Substitutions in a nanobody designed against UPF0235 protein KGQ41_04505

The target is UPF0235 protein KGQ41_04505, from an Alphaproteobacteria bacterium.

Target sequence: MGDYLSISGNTATLRIRLTPKAAKNGIGGTFTDEKGNVWLKASVTAVPEKGRANEALIELLSKTFKIRKTAITLASGETDRHKIFKISDIDEAATVRMRAPASAS

Starting nanobody, numbered sequentially: EVQLQESGGGLVQAGGSLRLSCAASGSSISDYYAGWYRQAPGKQREVVAVINPAGVPVYVDSVKGRFTISRDNAKNTVYLQMNSLKPEDTAVYYCNVFSYGLGGSEEWGKGTLVTVSS

Predicted structure:
Amino acid sequence: MGDYLSISGNTATLRIRLTPKAAKNGIGGTFTDEKGNVWLKASVTAVPEKGRANEALIELLSKTFKIRKTAITLASGETDRHKIFKISDIDEAATVRMRAPASAS
Amino acid sequence: EVQLQESGGGLVQAGGSLRLSCAASGSSISDYYAGWYRQAPGKQREVVAVINPAGVPVYVDSVKGRFTISRDNAKNTVYLQMNSLKPEDTAVYYCNVFSYGLGGSEEWGKGTLVTVSS
């Protein structure tokens, strides 16, 4: 099953589909691509220039899931809307929060 | 400003059931994530279940199949139905709500004690 979140030991891999320059910051809803990969949708108001949208997204992930910013590493998708993050030192509370994102409805 | 009040805790024999309620006042929590946490004596507070604004729940493994979190946005209330209770479920249970975005906030209830006797 293509899930947006996978856990290996105390490290998580998080698949994000980012919309920059949005009307509001938010996390919610999922998108399943043609290969069956599931992406968690996120939006930030920041423009997609000079890494600003990526920085805003890391801040949003940190505040939403209560994860230290330094534990969140952008593993791929620096300039792509489809981003993969690695999150170190994850605990059970953070895992539960990430599996119950805001509704897309 | 949201205030939370839990109710429904008490003493119950192993195998029994309890239903916890968490009534919110001050503002609507329909756009909030809600959750139940518990803290046993001498232990850290741990997550039990979380429910998103659309009513999609997530549970920790130790309670799956026994506990059900739900919400009634019309009553501004979150519930935890606890079935097949075990002595290890003994703890103070706390309701929590939080919202995302700019100025996002988190609120906790004061807790309700659940004691499960063998």
């Amino acid at each position: 099953m293509g899930d947006y979140l996978s856990i290996s030991g105390n490290t998580a891999t998080l698949r994000i589909r980012l919309t920059p320059k949005a009307a509001k910051n938010g996390i919610g809803g999922t998108f399943t691509d043609e290969k069956g990969n599931v992406w968690l949708k996120a939006s930030v108001t920041a423009v997609p220039e000079k890494g600003r949208a990526n920085e805003a997204l890391i801040e949003l992930l940190s505040k939403t899931f209560k994860i230290r910013k330094t534990a969140i590493t952008l593993a791929s998708g620096e300039t792509d809307r489809h981003k993969i993050f690695k999150i170190s030192d994850i605990d059970e509370a953070a895992t539960v929060r990430m599996r119950a994102p805001a509704s897309a409805s | 400003e949201v205030q939370l009040q839990e109710s429904g805790g008490g003493l119950v024999q192993a195998g029994g059931s309890l239903r916890l309620s968490c009534a919110a006042s001050g503002s609507s929590i329909s756009d909030y994530y809600a959750g139940w946490y518990r803290q046993a004596p001498g232990k850290q507070r741990e997550v039990v279940a979380v429910i998103n604004p659309a009513g999609v729940p997530v549970y920790v493994d130790s309670v799956k199949g026994r506990f059900t979190i739900s919400r009634d946005n019309a009553k501004n209330t979150v519930y935890l139905q606890m079935n097949s209770l075990k002595p290890e479920d003994t703890a103070v249970y706390y309701c929590n709500v939080f919202s995302y975005g700019l100025g996002g906030s988190e609120e906790w209830g004061k807790g309700t004690l659940v004691t499960v006797s063998s």

All structures and binding outcomes described here were computed rather than measured.

The first candidate put isoleucine in place of Asn52 in CDR2 and phenylalanine in place of Leu102 in CDR3. Asn52 had hydrogen-bonded to the backbone of the target's Pro101, while Leu102 only grazed its Asn25. With these substitutions, predicted binding weakened, and the starting design remained the template. No reliable pose emerged. Isoleucine's side chain cannot hydrogen-bond, which may have mattered, but neither substitution was tested alone.

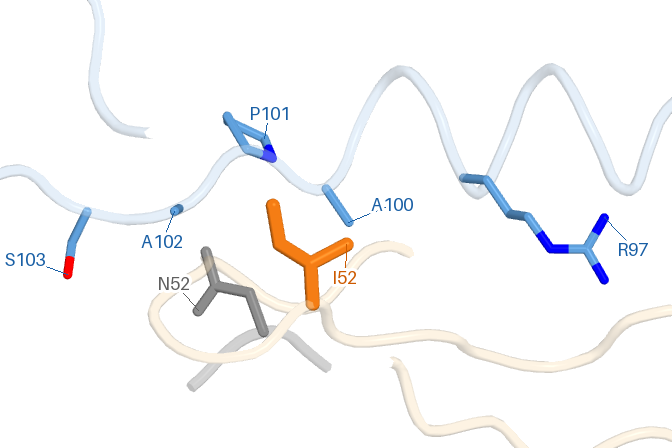
Isoleucine in place of Asn52 near target Ala100 to Ser103, with the old side chain gray, the new one orange and target residues blue. These views use one predicted model apiece and draw its polar contacts as dashes; the text follows the consensus of the predictions, so the two can differ.

Next came tyrosine in place of Gly104, a CDR3 residue with no steady target contact. Predicted affinity fell, and the template stood. The model could not place this variant confidently, so contacts offered no explanation.

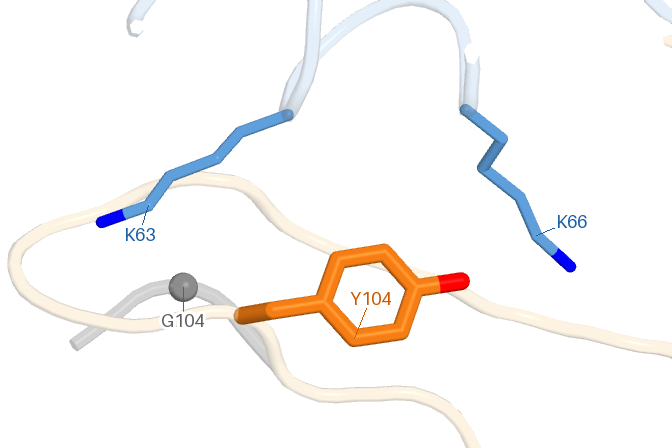
Tyrosine in place of Gly104, with target Lys63 and Lys66.

Another candidate had isoleucine in place of both Tyr33 in CDR1 and Tyr100 in CDR3. Tyr33 had rested against the target's Ala100, Pro101 and Ala102, hydrogen-bonding to their backbone, and Tyr100 had lain against its Thr64 and Ala102. The variant was modelled as a poorer binder and set aside. Its pose was uncertain; shorter, branched side chains perhaps could not cover the same surface.

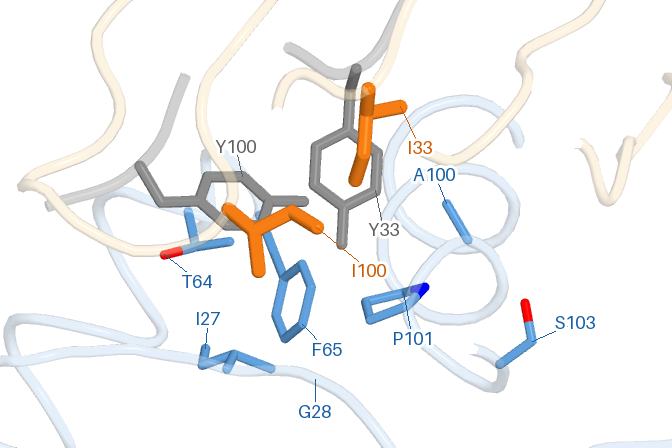
Isoleucine in place of Tyr33 and Tyr100, with target Thr64, Ala100 and Pro101.

Isoleucine in place of Tyr33 was then combined with arginine in place of Val50, phenylalanine in place of Asn52 and isoleucine in place of Phe98. Tyr33 and Asn52 had held the target's backbone around Pro101, while Val50 in CDR2 touched its Val96 and Phe98 in CDR3 its Arg97. Binding was expected to weaken, so the template was kept. No dependable pose was found. Lost hydrogen bonds or a charge beside the target's Val96 could each have contributed.

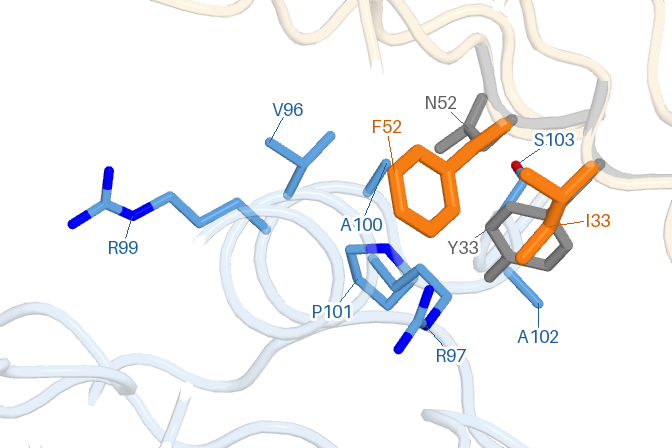
Isoleucine in place of Tyr33 and phenylalanine in place of Asn52, laid onto the template's pose near target Val96, Ala100 and Pro101.

Phenylalanine in place of Tyr33 removed only the hydroxyl that bonded to the target's backbone at Ala100 to Ala102. Computed affinity dropped, and the template stayed. The pose was again unresolved. The hydroxyl probably helped in this particular setting, though that did not establish a general need for it.

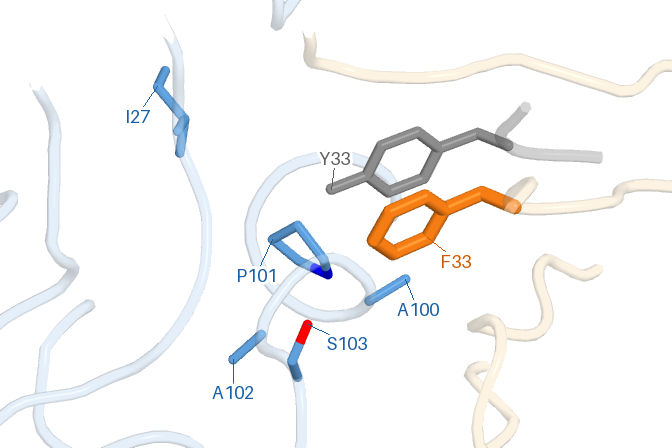
Phenylalanine in place of Tyr33, with target Ala100 to Ser103.

The following candidate carried methionine in place of Tyr33 and glutamine in place of Phe98, changing the rings that met the target's Ala100 to Ala102 and Arg97, respectively. It behaved as a better binder in the prediction and became the template. Met33 now lay against the target's Arg97, and Gln98 hydrogen-bonded to the backbone of its Lys63 and Thr64. A polar anchor on that helix may have offset the lost tyrosine bonds, although the credit belonged to the pair.

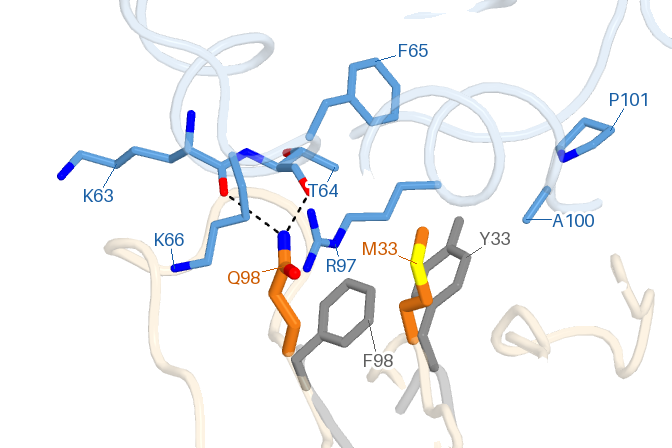
Methionine in place of Tyr33 and glutamine in place of Phe98, with target Lys63, Thr64 and Arg97.

Tryptophan in place of Gln98 then probed those bonds to the target's Lys63 and Thr64. Predicted binding was about the same, and glutamine stayed. Trp98 kept the bond to Thr64 and leaned against the target's Thr64, Lys66 and Arg97, while the binder's Asn96 gained a hydrogen bond to Lys66. Tryptophan, like glutamine, has a side-chain NH to donate, and its added surface may have balanced the lost bond to Lys63.

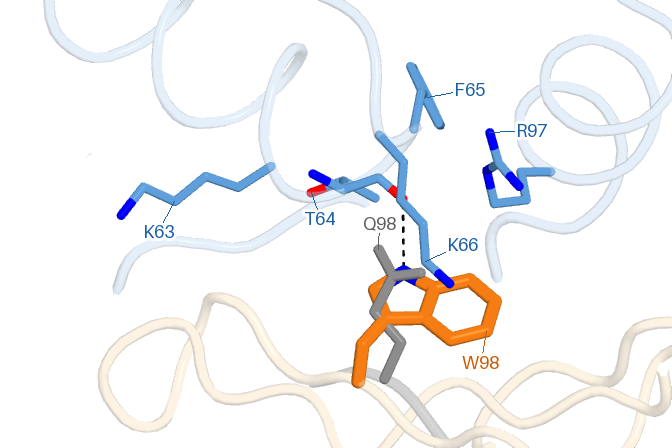
Tryptophan in place of Gln98, with target Lys63 to Lys66 and Arg97.

The next substitution was phenylalanine in place of Met33, which had rested on the target's Arg97. Predicted affinity fell sharply, leaving the template unchanged. No trustworthy pose remained. A rigid ring may have fitted these surroundings less readily than flexible methionine.

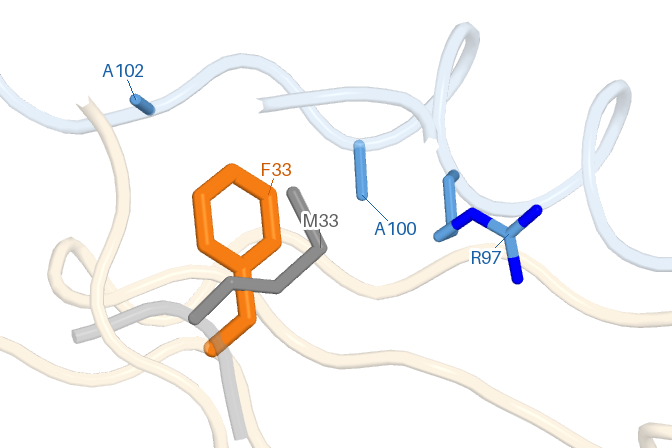
Phenylalanine in place of Met33, with target Arg97, Ala100 and Ala102.

One candidate combined isoleucine in place of Val56 in CDR2 with proline in place of Gly101, tyrosine in place of Gly104 and phenylalanine in place of Glu106 in CDR3. Val56 had brushed the target's Pro101, and Gly101 its Asn25, Leu60 and Thr64. Gly104 had no steady partner, and Glu106 formed a salt bridge with the target's Lys66. The variant was modelled as a far poorer binder and dropped. It could not be placed reliably; losing the salt bridge and stiffening the loop with proline were both plausible causes.

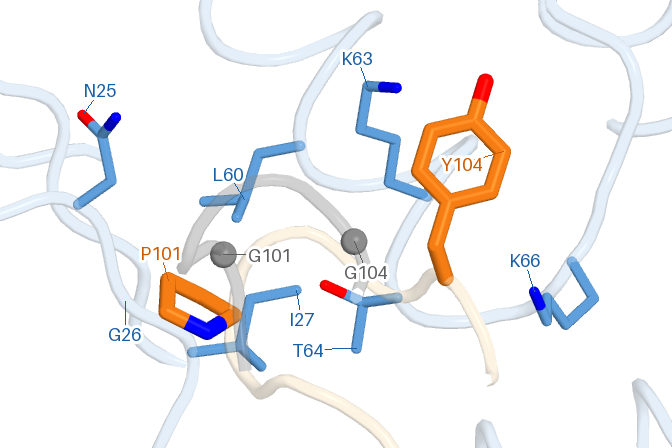
Proline in place of Gly101 and tyrosine in place of Gly104, laid onto the template's pose near target Asn25, Leu60, Lys63 and Thr64.

Alanine in place of Val50 shortened the side chain that met the target's Val96. Binding was predicted to weaken greatly, and valine was retained. The pose became uncertain, and the likeliest explanation was a gap in the hydrophobic contact with that helix.

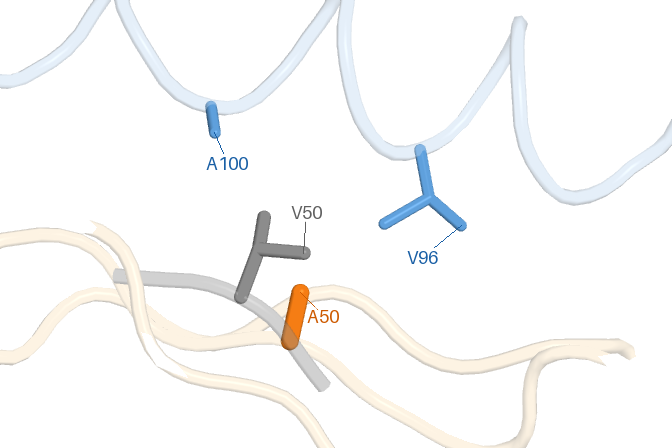
Alanine in place of Val50, with target Val96 and Ala100.

Isoleucine in place of Val50 was then paired with glutamine in place of Met33, altering the contacts with the target's Val96 and Arg97, respectively. Computed affinity was far lower, so the template held. No convincing pose appeared. Crowding at position 50 or added polarity at 33 might have been responsible.

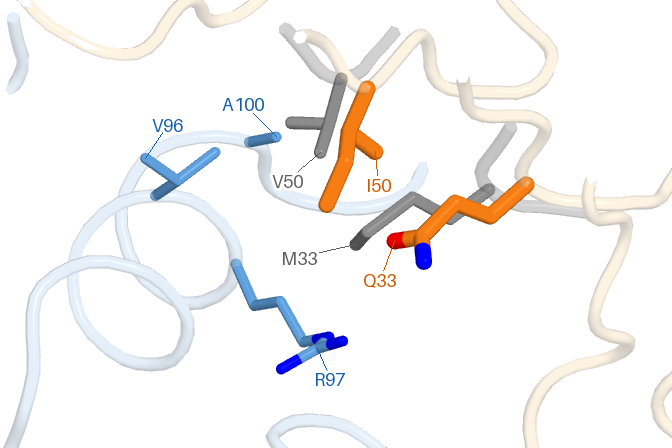
Isoleucine in place of Val50 and glutamine in place of Met33, with target Val96, Arg97 and Ala100.

Another candidate took phenylalanine in place of both Met33 and Gln98, leucine in place of Ser99 and aspartate in place of Glu106. Met33 had touched the target's Arg97, Gln98 had bonded to its Lys63 and Thr64, and Glu106 had paired with its Lys66; Ser99 in CDR3 made no steady contact. This was predicted to be a much poorer binder and was discarded. Its pose was unresolved. Phe33 alone had already been costly in this template, so little could be concluded about the others.

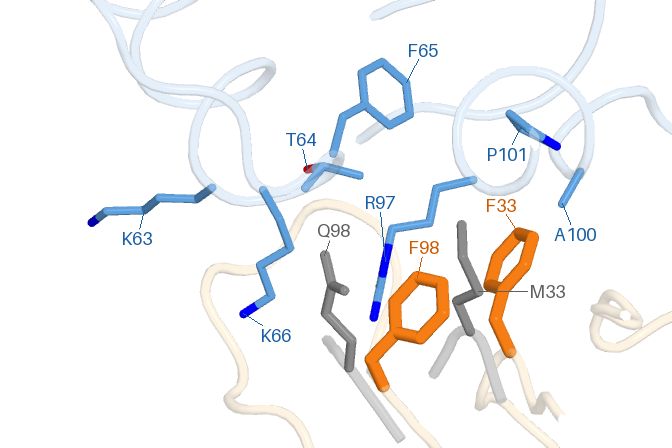
Phenylalanine in place of Gln98 and Met33, with target Lys63, Thr64, Arg97 and Ala100.

Next, histidine in place of Ala54 and phenylalanine in place of Val56, both in CDR2, accompanied tryptophan in place of Gln98 and tyrosine in place of Gly104. Ala54 had touched the target's Ser103, Val56 had grazed its Pro101, Gln98 had bonded to its Lys63 and Thr64, and Gly104 had no stable partner. Predicted binding strengthened, making this the template.

His54 bonded to the backbone of the target's Ala104 and touched its Ser105, while Phe56 covered its Ala100, Ala102 and Ser103. The binder's Asn52 moved its backbone bond from target Pro101 to Ser103. Trp98 bonded to the target's Thr64 and lay along its Lys66 and Arg97, Asn96 bonded to that same lysine, and Tyr104 met the target's Lys63. Broader coverage of the target's tail and helix probably helped. Individually, in earlier templates, Trp98 had been neutral and Tyr104 unfavorable, which pointed to CDR2 or a joint effect.

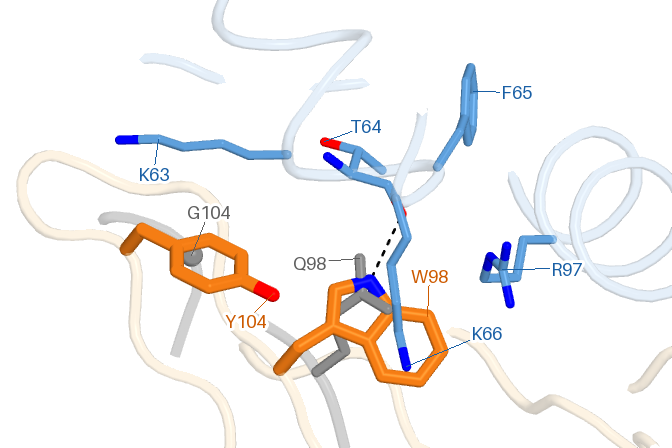
Tryptophan in place of Gln98 and tyrosine in place of Gly104, with target Lys63 to Lys66 and Arg97.

The same positions then received aspartate in place of His54, threonine in place of Phe56, glutamine in place of Trp98 and glycine in place of Tyr104. The outgoing rings had covered the target's tail and its Lys63, Lys66 and Arg97. Predicted affinity declined, and the rings stayed. Asp54 bonded to the target's Ser103, which Thr56 scarcely reached; Gln98 kept the bond to its Thr64, and Gly104 made no steady contact. The binder's Asn52 and Asn96 lost their bonds to Ser103 and Lys66, though its Leu102 gained contact with target Glu59. The smaller side chains probably buried too little surface.

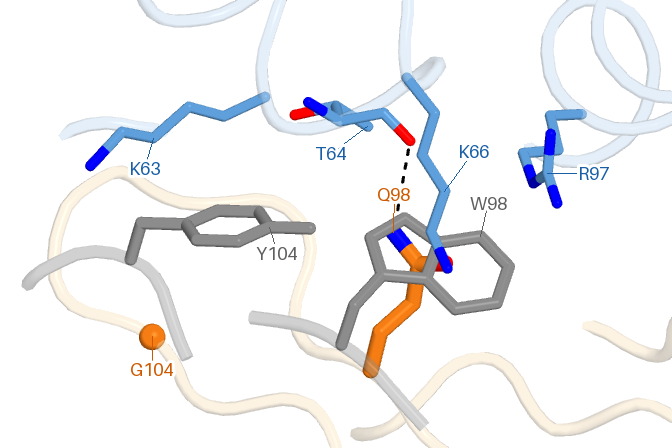
Glutamine in place of Trp98 and glycine in place of Tyr104, with target Lys63, Thr64, Lys66 and Arg97.

Phenylalanine in place of Met33 was tried again, the methionine now only skimming the target's Arg97 and Ala100. The variant was modelled as a far better binder and became the template. Phe33 nestled against the target's Thr64, Ala100 and Pro101. The binder's Asp31 gained a salt bridge to target Lys24, the backbone of Gly101 bonded to target Asn25, and Tyr100 shifted from target Thr64 to Glu59. The same substitution had been very costly before positions 54, 56, 98 and 104 changed, so those residues apparently supported a pose in which the ring could fill space that methionine left open.

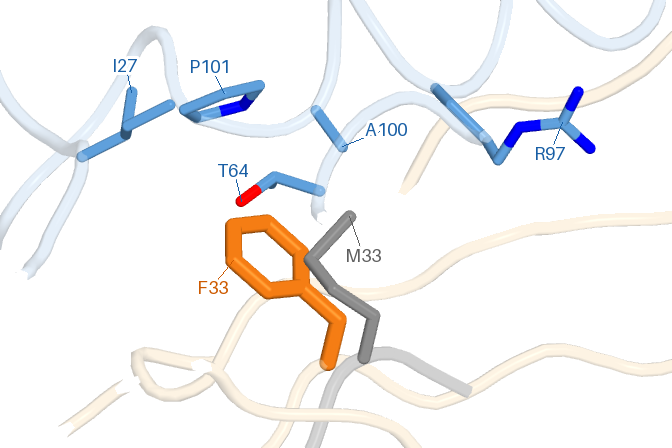
Phenylalanine in place of Met33, with target Thr64, Arg97, Ala100 and Pro101.

Aspartate in place of Glu106 shortened the side chain paired with the target's Lys66. Binding was expected to strengthen, and the substitution was kept. The salt bridge persisted, so the contacts did not explain the gain, though a shorter acid may lose less freedom on pairing.

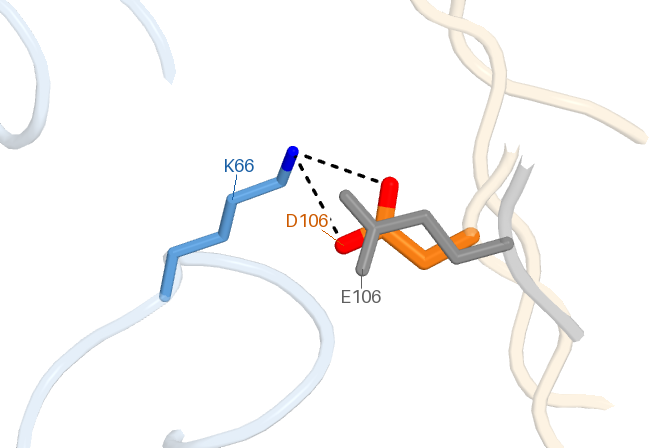
Aspartate in place of Glu106, with target Lys66.

That candidate was the best overall, predicted with a confident interface to bind far better than the start. It carried Phe33, His54, Phe56, Trp98, Tyr104 and Asp106.

Final sequence: EVQLQESGGGLVQAGGSLRLSCAASGSSISDYFAGWYRQAPGKQREVVAVINPHGFPVYVDSVKGRFTISRDNAKNTVYLQMNSLKPEDTAVYYCNVWSYGLGYSDEWGKGTLVTVSS

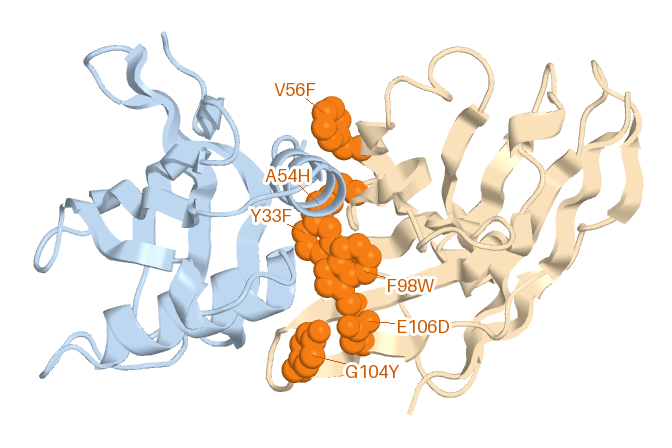
The final complex, with the target pale blue, the binder pale orange and side chains differing from the start as orange spheres.

Overall, the predictions favored a hydrophobic face, formed by the binder's Val47, Val50, Val58 and Val60, against the target's helix from Glu92 to Ala100. They favored rings at binder positions 54 and 56 along the target's tail, with Asn52 bonding to its backbone. Position 98 did best with a hydrogen-bond donor for the backbone of target Thr64, and with tryptophan there and the other rings present, phenylalanine at 33 was strongly preferred to methionine. The binder's Tyr100 and Tyr104 covered the helix around target Lys63, and Gly101 bonded to target Asn25. Aspartates at 31 and 106 met the target's Lys24 and Lys66, while the binder's Asn96 and Tyr37 hydrogen-bonded to Lys66 and Arg97.

The predictions disfavored shrinking Val50, stripping away the added rings together, or introducing Phe33 or Tyr104 without their supporting residues. Replacing Asn52 with a hydrophobic residue, putting proline at 101 and removing the acid at 106 also looked risky, though each was seen only alongside other substitutions.